Reworking an antibody Fv against an EthD domain-containing protein

The target is an EthD domain-containing protein from leotiomyceta, and the binder is an antibody Fv made of a heavy-chain variable domain (VH) and a light-chain variable domain (VL). Nothing here was tested at the bench: the structures are computed, and every effect on binding is a model's prediction. Residues are numbered sequentially along each chain, not by an antibody scheme.

Target sequence: MASTTSPNTSQATVLYPNTDASTFDLEYYLKTHMPLVDEHWGPKGLKGWTITKYVTADGNEPKFSIAAVLTWESDAHALDALKSEAAKIVLGDIPKFSNVEPVVMLGSVIAAKGSMS
Starting binder, VH and VL: VH: EVQLVESGGDLVKPGGSLKLSCAASGFTFSDYWMSWVRQTPDKRLEWVATIKQDGSETYYPDTVKGRFTISRDNAKNTLYLQMSSLKSEDTAMYYCTRGPYLEFFSFDIEFYWGQGTSVTVSS VL: NIMMTQSPSSLAVSAGEKVTMNCKSSQSLFALYPFQDYLAWYQQKPGQSPKLLIYWASDRASGVPDRFTGSGSGTDFTLTISSVQTEDLAVYYCHQFYKTPPFTFGGGTKLEIK

Structure prediction before any mutation:
Amino acid sequence: MASTTSPNTSQATVLYPNTDASTFDLEYYLKTHMPLVDEHWGPKGLKGWTITKYVTADGNEPKFSIAAVLTWESDAHALDALKSEAAKIVLGDIPKFSNVEPVVMLGSVIAAKGSMS
Amino acid sequence: EVQLVESGGDLVKPGGSLKLSCAASGFTFSDYWMSWVRQTPDKRLEWVATIKQDGSETYYPDTVKGRFTISRDNAKNTLYLQMSSLKSEDTAMYYCTRGPYLEFFSFDIEFYWGQGTSVTVSS
Amino acid sequence: NIMMTQSPSSLAVSAGEKVTMNCKSSQSLFALYPFQDYLAWYQQKPGQSPKLLIYWASDRASGVPDRFTGSGSGTDFTLTISSVQTEDLAVYYCHQFYKTPPFTFGGGTKLEIK
């Protein structure tokens, strides 16, 4: 992640809400959906991604269960990937593992420092 | 193929009541949100009511809230609109519609409309 | 409520001419998920019910001829008919289906063939 996260790269942050009725199939997500992401968006300048599963840290359930952070070479690459026909395949696969709409945010990386080891 | 067939439209007096029905076929009815949309004589289209696939949520504009009730019977593949306290401005062709909401999201969204049933509210 | 404004209210053209009509929404219809504008166009021929022409602002519904093109994003949308045919005589409506009701329609553009 650190080697793919540099100033002037672009990130999509995808948050899956955690509600009493929400479901998320993590096995499908990791074994099927993320390879689909790599297949269709890798050629379009996707540099990498991270998946975070949030935990109870303050006695309360987290507001979001899962986050994906996807990093593209630039804002233009991210926008082109999201506009493409391939995006319909990737985004259209979400109901296979989540019964809630994700919250999506798009932004430019304006600072980065090192990697964790 | 998707078919939506409305019935129950009639001539009624102001203050009257009427129940519209829509028979659905060619798709899994219980997977879809369903709506009523009306077209007034001046050809304007107005959304009238929407119901979630399991009937648990209903939505209305202020113009009909409290007077109209949308309901569904998933065992009979039928959508209903119970109208009461009818006014002359409720005069319209009433269409049963399917879309765009599914039990889950899909990019393949096609809105389907029935042929309509005519409601006239006149003294 | 999201207000939908169509222009012009009517127009008349000769067969074979290019037609452009506009639809403006009072707020953005674009969402990052699913990276689409929640905008549809309908065609209603005389004596018929509305039929879906375009959805997601630019996707043609099944069976819709290539001469129909939807474009625009955010709050400003355009339906273009590249070479009008006599069977295109209709009223054209834009429709927003953004997230949850209320779902609203434009007032329509009536297309006549000279």

The chemical problem is a mixed surface. Target helices offer a greasy strip, with Leu79, Leu82, Leu91, Ile94 and Pro95, but charged Lys83, Glu85 and Lys88 sit beside it. A loop carrying Glu101 and Pro102 then leads into a strand with Val104, Met105 and Leu106. A binder must bury the grease without stranding the charges. In the starting model, VL does much of this. Its first CDR loop places Leu32 on the strand, Tyr33 between helix and loop, and Phe35 on Leu79, Leu82 and Lys83. VL Asp59 and Lys99 form salt bridges with target Lys88 and Glu101. From the third CDR loop of VH, Phe104 packs on Pro95, and Phe107 on Lys88, Leu91 and Gly92.

1. The first mutation is VL proline 34 to lysine. Pro34 sits between two contact residues, Tyr33 and Phe35, and itself only grazes target Leu91. With lysine 34, the binder may well bind the target far less avidly, by the model's prediction, so the parent stays. The model finds no reliable placement for the mutant, leaving no new contacts to read. Proline's ring restricts the backbone, and losing that restraint may disturb the loop.

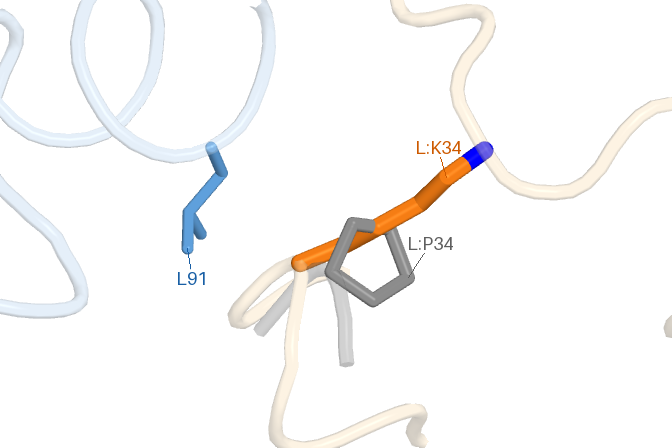
Close-up of VL proline 34 to lysine, with the old side chain in gray, the new one in orange and target Leu91 in blue. These views use one predicted model apiece and draw its polar contacts as dashes; the text counts only contacts that most of the models share.

2. The next mutant changes the same residue, VL proline 34, to isoleucine. The light contact with target Leu91 is again what is at stake, but this side chain is greasy rather than charged. Proline 34 to isoleucine is predicted to weaken binding severely, and the parent is kept. Once more the modelled complex is too uncertain to yield contacts. Since isoleucine is hydrophobic, polarity alone cannot explain the loss; the missing proline ring remains a plausible cause.

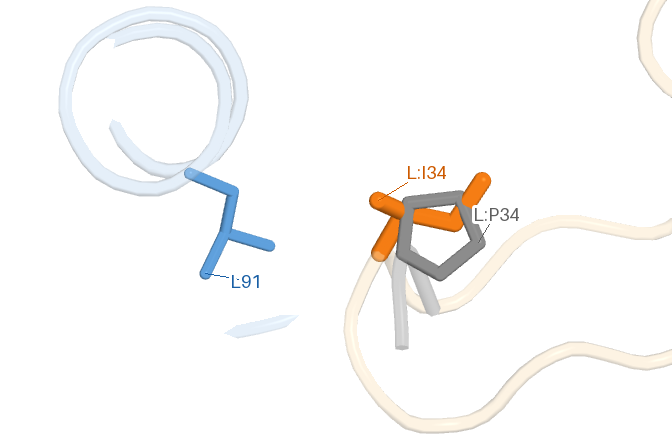
Close-up of VL proline 34 to isoleucine, with target Leu91.

3. VL proline 34 now goes to aspartate, putting a small negative charge where the parent has its slight touch on target Leu91. So here's the deal with the aspartate 34 variant: it is predicted to bind the target much worse, and the parent is unchanged. No dependable pose emerges here either. Positive, greasy and negative replacements all fare badly, which fits a need for proline itself, though the contacts cannot prove it.

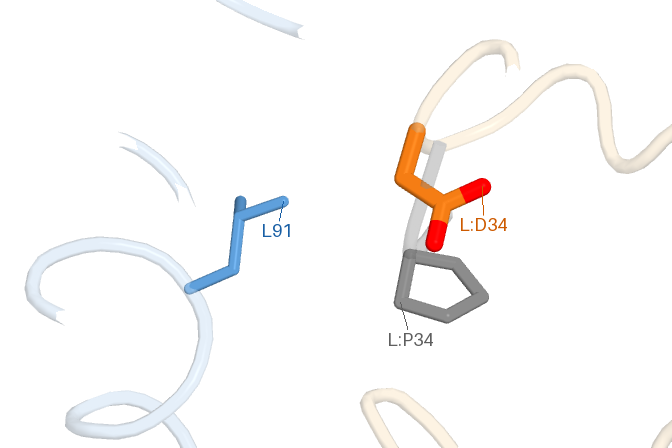
Close-up of VL proline 34 to aspartate, with target Leu91.

4. Attention moves one residue along, to VL phenylalanine 35, mutated to aspartate. In the parent, this aromatic ring lies against target Leu79, Leu82 and the side chain of Lys83. The aspartate 35 variant is predicted to bind the target much worse, so the parent carries on. The model does not settle on a trustworthy interface. Aspartate could in principle attract Lys83, but it is small and charged, and probably cannot replace the ring's hydrophobic cover over the two leucines.

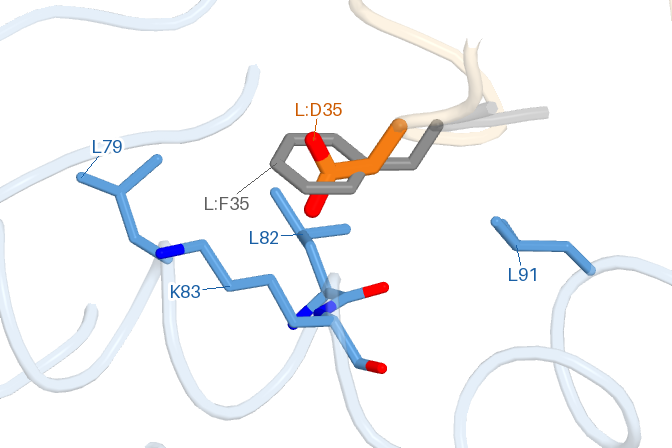
Close-up of VL phenylalanine 35 to aspartate, the mutant laid onto the parent's pose, with target Leu79, Leu82, Lys83 and Leu91.

5. This mutant changes VL tyrosine 38 to glutamine. Tyr38 lies at the edge of the interface, where it makes only a marginal contact with target Glu101. Variant tyrosine 38 to glutamine behaves, in the model, as a badly compromised binder, and the parent stays. Gln38 has no lasting contact with the target. Elsewhere, VH Phe104 gains Ile94, Val100 and Glu101, but VL Lys99 loses its salt bridge with Glu101. Losing that charge pairing may cost more than the added packing returns.

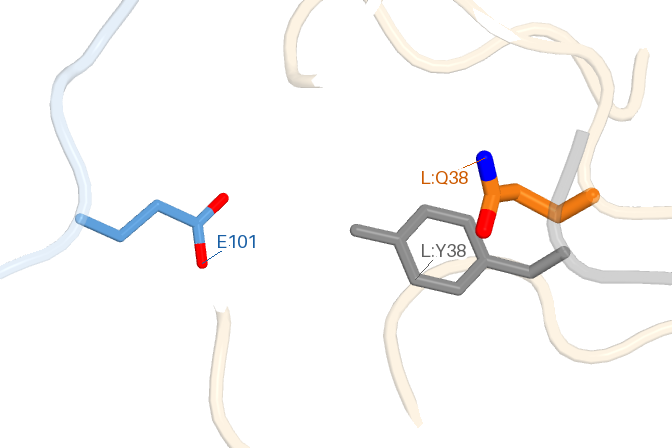
Close-up of VL tyrosine 38 to glutamine, with target Glu101.

6. VL phenylalanine 35 is mutated again, this time to tryptophan. The ring it replaces covers target Leu79, Leu82 and Lys83, and the new one is larger but still aromatic. For phenylalanine 35 to tryptophan, predicted binding heads steeply downward, and the parent is retained. Yet Trp35 keeps all three contacts and adds Leu106, while VH Phe104 gains Val100. The contacts therefore don't explain the result; the extra bulk may fit poorly, but that is only a guess.

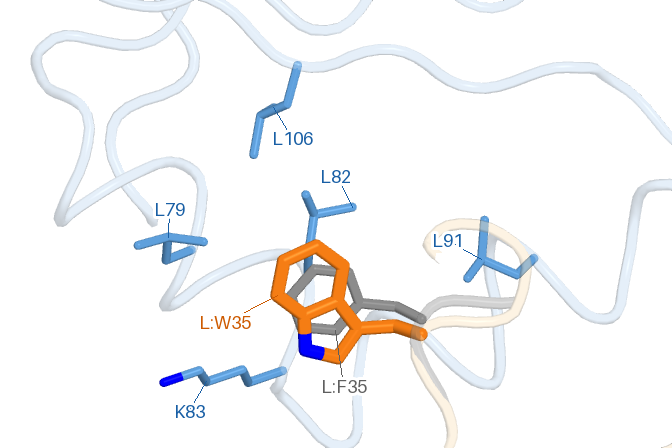
Close-up of VL phenylalanine 35 to tryptophan, with target Leu79, Leu82, Lys83, Leu91 and Leu106.

7. The next mutation is in VH: proline 100 to glutamate, early in the third CDR loop. Pro100 has no steady contact with the target. With glutamate 100, the binder may well bind the target just as before, according to the prediction, and the parent is not replaced. Glu100 makes no steady contact either. A charge that stays clear of the target has little opportunity to help or harm, which probably accounts for the neutral result.

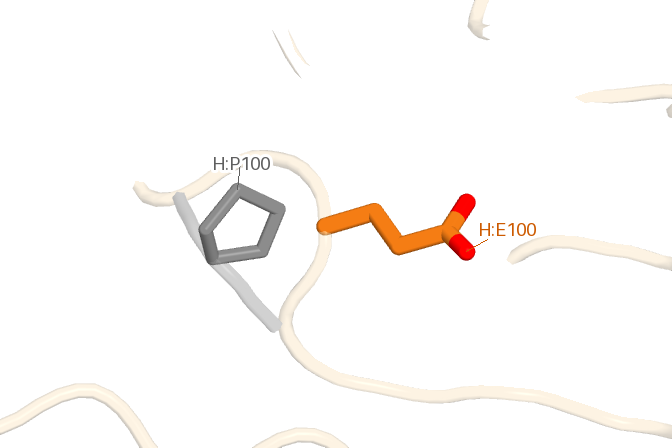
Close-up of VH proline 100 to glutamate, with no target residue near enough to be drawn.

8. Two VL mutations come together here: phenylalanine 35 to proline and tyrosine 38 to methionine. Phe35 covers target Leu79, Leu82 and Lys83; Tyr38 skims Glu101. Together, the mutations are predicted to weaken binding severely, and neither is carried forward. The modelled interface is not dependable enough to show what replaces the old contacts. Loss of the aromatic ring at 35 is a reasonable suspect, but the pair cannot reveal how much each change contributes.

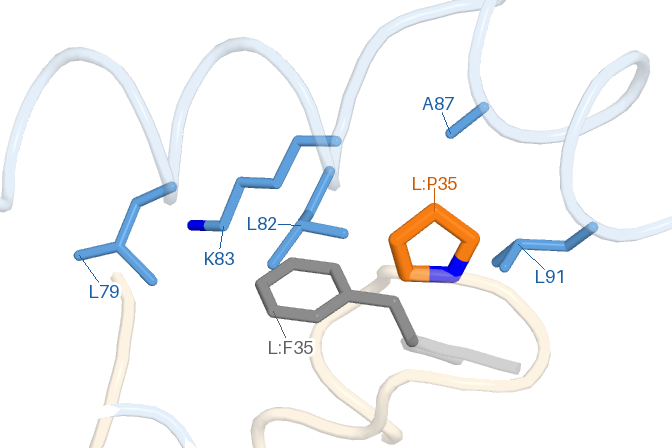
Close-up of VL phenylalanine 35 to proline, from the mutant that also carries tyrosine 38 to methionine, with target Leu79, Leu82, Lys83, Ala87 and Leu91.

9. VL phenylalanine 35 to glutamine tests an uncharged polar side chain against the same patch of target Leu79, Leu82 and Lys83. So here's the deal with the glutamine 35 variant: the model expects it to bind the target much worse, and the parent stands. Again there is no credible pose from which to read contacts. Glutamine avoids aspartate's charge but has no aromatic ring, and its polar end is probably a poor partner for leucines.

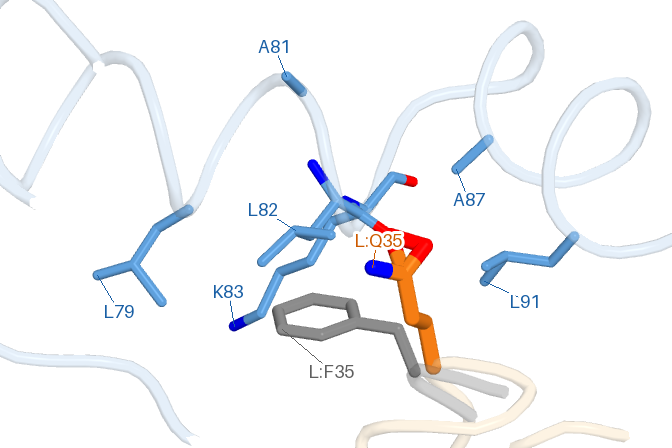
Close-up of VL phenylalanine 35 to glutamine, with target Leu79, Ala81, Leu82, Lys83, Ala87 and Leu91.

10. Back in VH, phenylalanine 104 is mutated to tryptophan. In the parent, Phe104 packs on target Pro95 alone, at the end of the greasy helical strip. The tryptophan 104 variant is predicted to bind the target better, and it becomes the new parent. Trp104 keeps Pro95 and reaches Ile94, Ser98, Asn99, Val100, Glu101 and Pro102. The larger aromatic surface likely helps by covering more of the loop. There are costs: VH Phe107 loses Lys88, and VL Asp59 now lies near the like-charged Glu85.

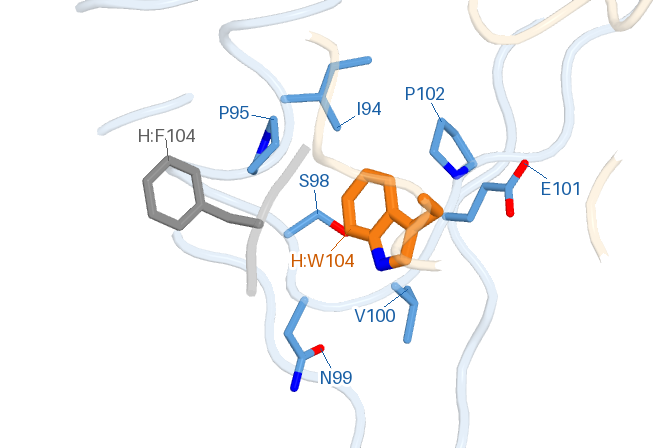
Close-up of VH phenylalanine 104 to tryptophan, the old binder laid onto the new pose, with target Ile94, Pro95, Ser98, Asn99, Val100, Glu101 and Pro102.

11. The same position now goes from tryptophan to methionine in VH. Trp104 spans target Ile94, Pro95 and the loop from Ser98 to Pro102. Variant tryptophan 104 to methionine behaves, in the model, as a compromised binder, so Trp104 stays in the parent. Met104 holds only Pro95. VH Phe107 regains Lys88 and VL Leu32 gains Met105, but VH Phe105 loses Pro95. Methionine is hydrophobic but lacks the broad aromatic surface, which may be why the loop is left uncovered.

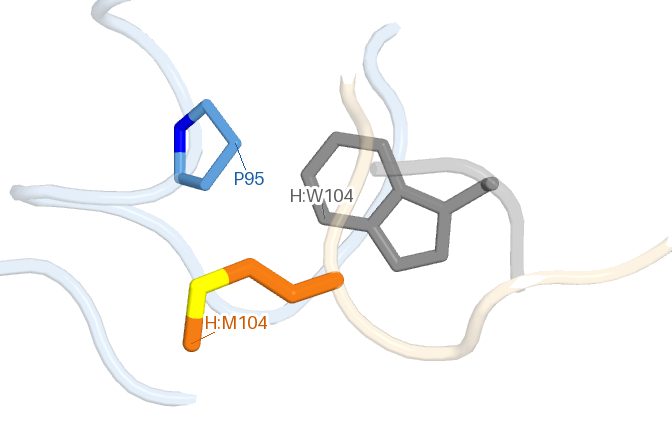
Close-up of VH tryptophan 104 to methionine, the old binder laid onto the new pose, with target Pro95.

12. VL tyrosine 33 is mutated to leucine. In the parent, the Tyr33 side chain hydrogen-bonds to the backbone of target Leu91 and packs on Leu91, Ile94, Glu101 and Pro102. For tyrosine 33 to leucine, the predicted trend in binding is sharply downward, and the parent is unchanged. Leu33 still packs on Leu91 and Pro102, and adds Val104. VH Phe107 gains Lys88 but loses Gly92, while VH Trp104 gives up Pro95 and Asn99. Leucine is greasy but cannot make the side-chain hydrogen bond, a likely part of the loss.

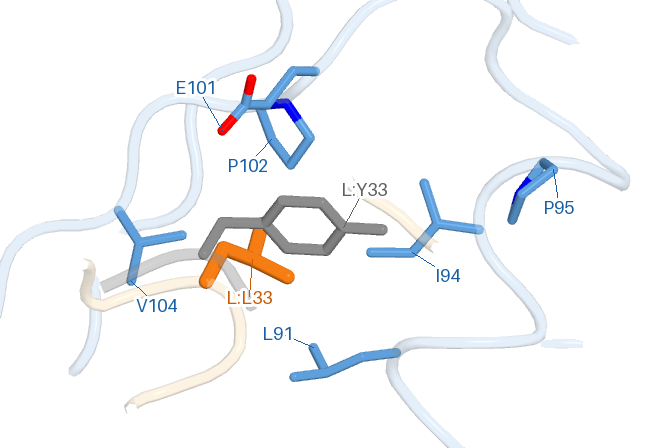
Close-up of VL tyrosine 33 to leucine, with target Leu91, Ile94, Pro95, Glu101, Pro102 and Val104.

13. This mutant pairs VL leucine 32 to asparagine with VL tyrosine 33 to asparagine. Leu32 packs on target Val104 and Leu106; Tyr33 bridges the helix and loop as before. With both asparagines, the binder may well bind the target far less avidly, the model predicts, and the parent stays. Asn33 hydrogen-bonds to Glu101 and to the backbone of Pro102, and packs on Glu101 and Val104, but Asn32 scarcely meets Val104. VH Phe105 shifts from Pro95 to Leu91, Ile94 and Pro102, and VL Phe35 loses Lys83. The new polar contacts probably do not repay the lost hydrophobic cover, though the two changes cannot be separated.

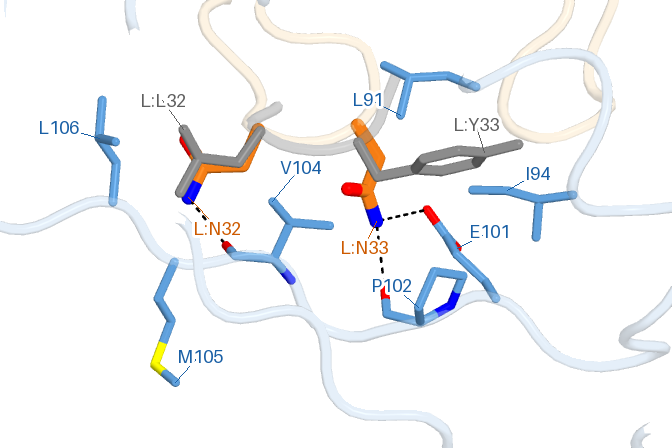
Close-up of VL leucine 32 to asparagine and tyrosine 33 to asparagine, with target Leu91, Ile94, Glu101, Pro102, Val104, Met105 and Leu106.

14. VL leucine 32 alone is mutated to methionine, one hydrophobic side chain for another, over target Val104 and Leu106. Leucine 32 to methionine is predicted to have almost no effect on binding, and the parent keeps leucine. Met32 holds both contacts and adds Met105. The similar greasy character of the two side chains is the likely reason for the similar result.

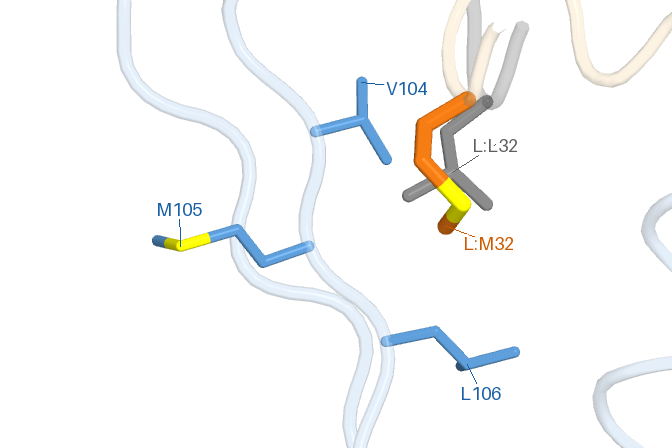
Close-up of VL leucine 32 to methionine, with target Val104, Met105 and Leu106.

15. Two aromatic swaps are made together in VL: tyrosine 33 to tryptophan and phenylalanine 35 to tyrosine. Tyr33 brings its hydrogen bond to the Leu91 backbone and its packing across helix and loop; Phe35 covers target Leu79, Leu82 and Lys83. So here's the deal with the double variant: it is predicted to bind the target much worse, and the parent remains. The model offers no interface that can be trusted. Aromatic character alone evidently does not satisfy this pair of positions, but which swap does the damage is unknown.

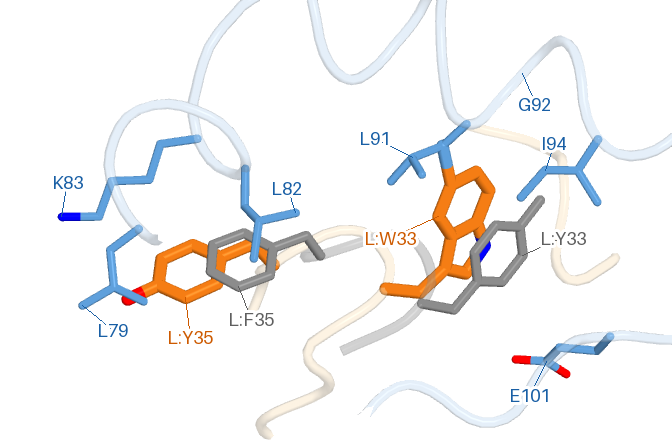
Close-up of VL tyrosine 33 to tryptophan and phenylalanine 35 to tyrosine, with target Leu79, Leu82, Lys83, Leu91, Gly92, Ile94 and Glu101.

16. Two VH mutations are combined: phenylalanine 105 to tyrosine and phenylalanine 107 to asparagine. Phe105 packs on target Pro95, and Phe107 on Leu91 and Gly92. The double variant is predicted to bind the target better, and both mutations are carried forward. Tyr105 keeps Pro95, while Asn107 has no steady contact. The contacts alone don't explain a gain when packing is lost. Both new side chains are more polar, which may suit partly exposed positions, but the credit cannot be divided between them.

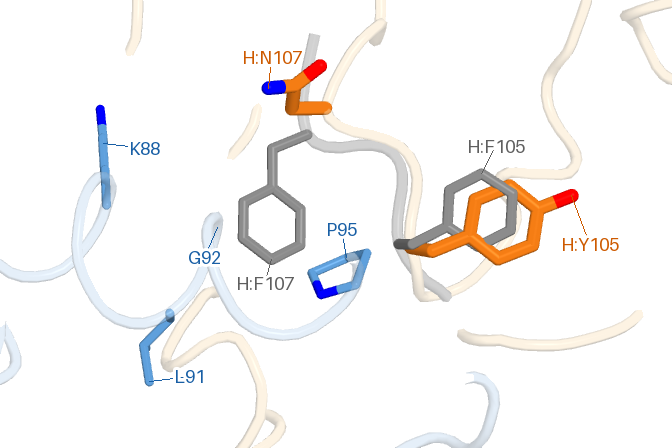
Close-up of VH phenylalanine 105 to tyrosine and phenylalanine 107 to asparagine, with target Lys88, Leu91, Gly92 and Pro95.

The best design is this last mutant, which differs from the start by VH Trp104, Tyr105 and Asn107. It is predicted to bind better than the starting Fv, with a confidently modelled interface.

Final binder, VH and VL: VH: EVQLVESGGDLVKPGGSLKLSCAASGFTFSDYWMSWVRQTPDKRLEWVATIKQDGSETYYPDTVKGRFTISRDNAKNTLYLQMSSLKSEDTAMYYCTRGPYLEWYSNDIEFYWGQGTSVTVSS VL: NIMMTQSPSSLAVSAGEKVTMNCKSSQSLFALYPFQDYLAWYQQKPGQSPKLLIYWASDRASGVPDRFTGSGSGTDFTLTISSVQTEDLAVYYCHQFYKTPPFTFGGGTKLEIK

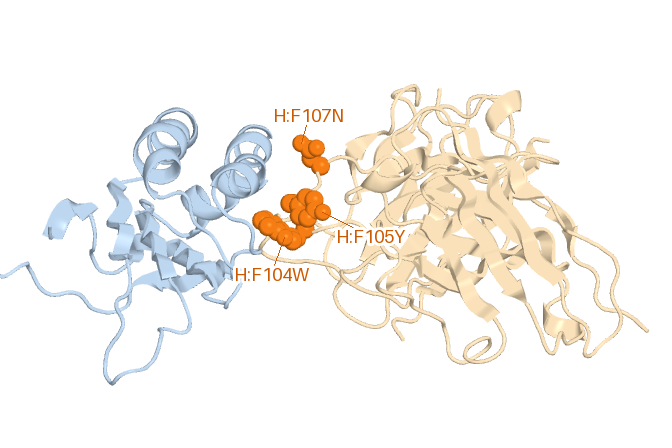
The whole final complex, with the target in pale blue, the binder in pale orange and the side chains that differ from the start as orange spheres.

What this target wants, as far as the predictions go, is a shaped hydrophobic surface with a few well-placed polar groups. At VH 104 they favor a broad aromatic: tryptophan outranks both phenylalanine and methionine, and spans Ile94, Pro95 and much of the following loop. At VL 35 they favor phenylalanine over Leu79, Leu82 and Lys83. Aspartate, glutamine and even tryptophan fare much worse there, while proline and tyrosine were tried only alongside other changes. VL 33 favors tyrosine, which combines packing with a hydrogen bond to the Leu91 backbone; leucine loses that bond and fares much worse. VL 32 needs a greasy side chain on the strand, and leucine and methionine serve about equally.

VL Pro34 is best left alone, despite its slight contact, and VL Tyr38 also tolerates glutamine poorly. VL Asp59 and Lys99 were never varied, but their salt bridges with Lys88 and Glu101 are sensible to preserve, keeping in mind that Asp59 also sits near Glu85. VH 105 and 107 accept tyrosine and asparagine as a pair, without showing which matters. Above all, the predictions warn against putting polar side chains over the leucines, and against judging a mutation by its number of contacts alone.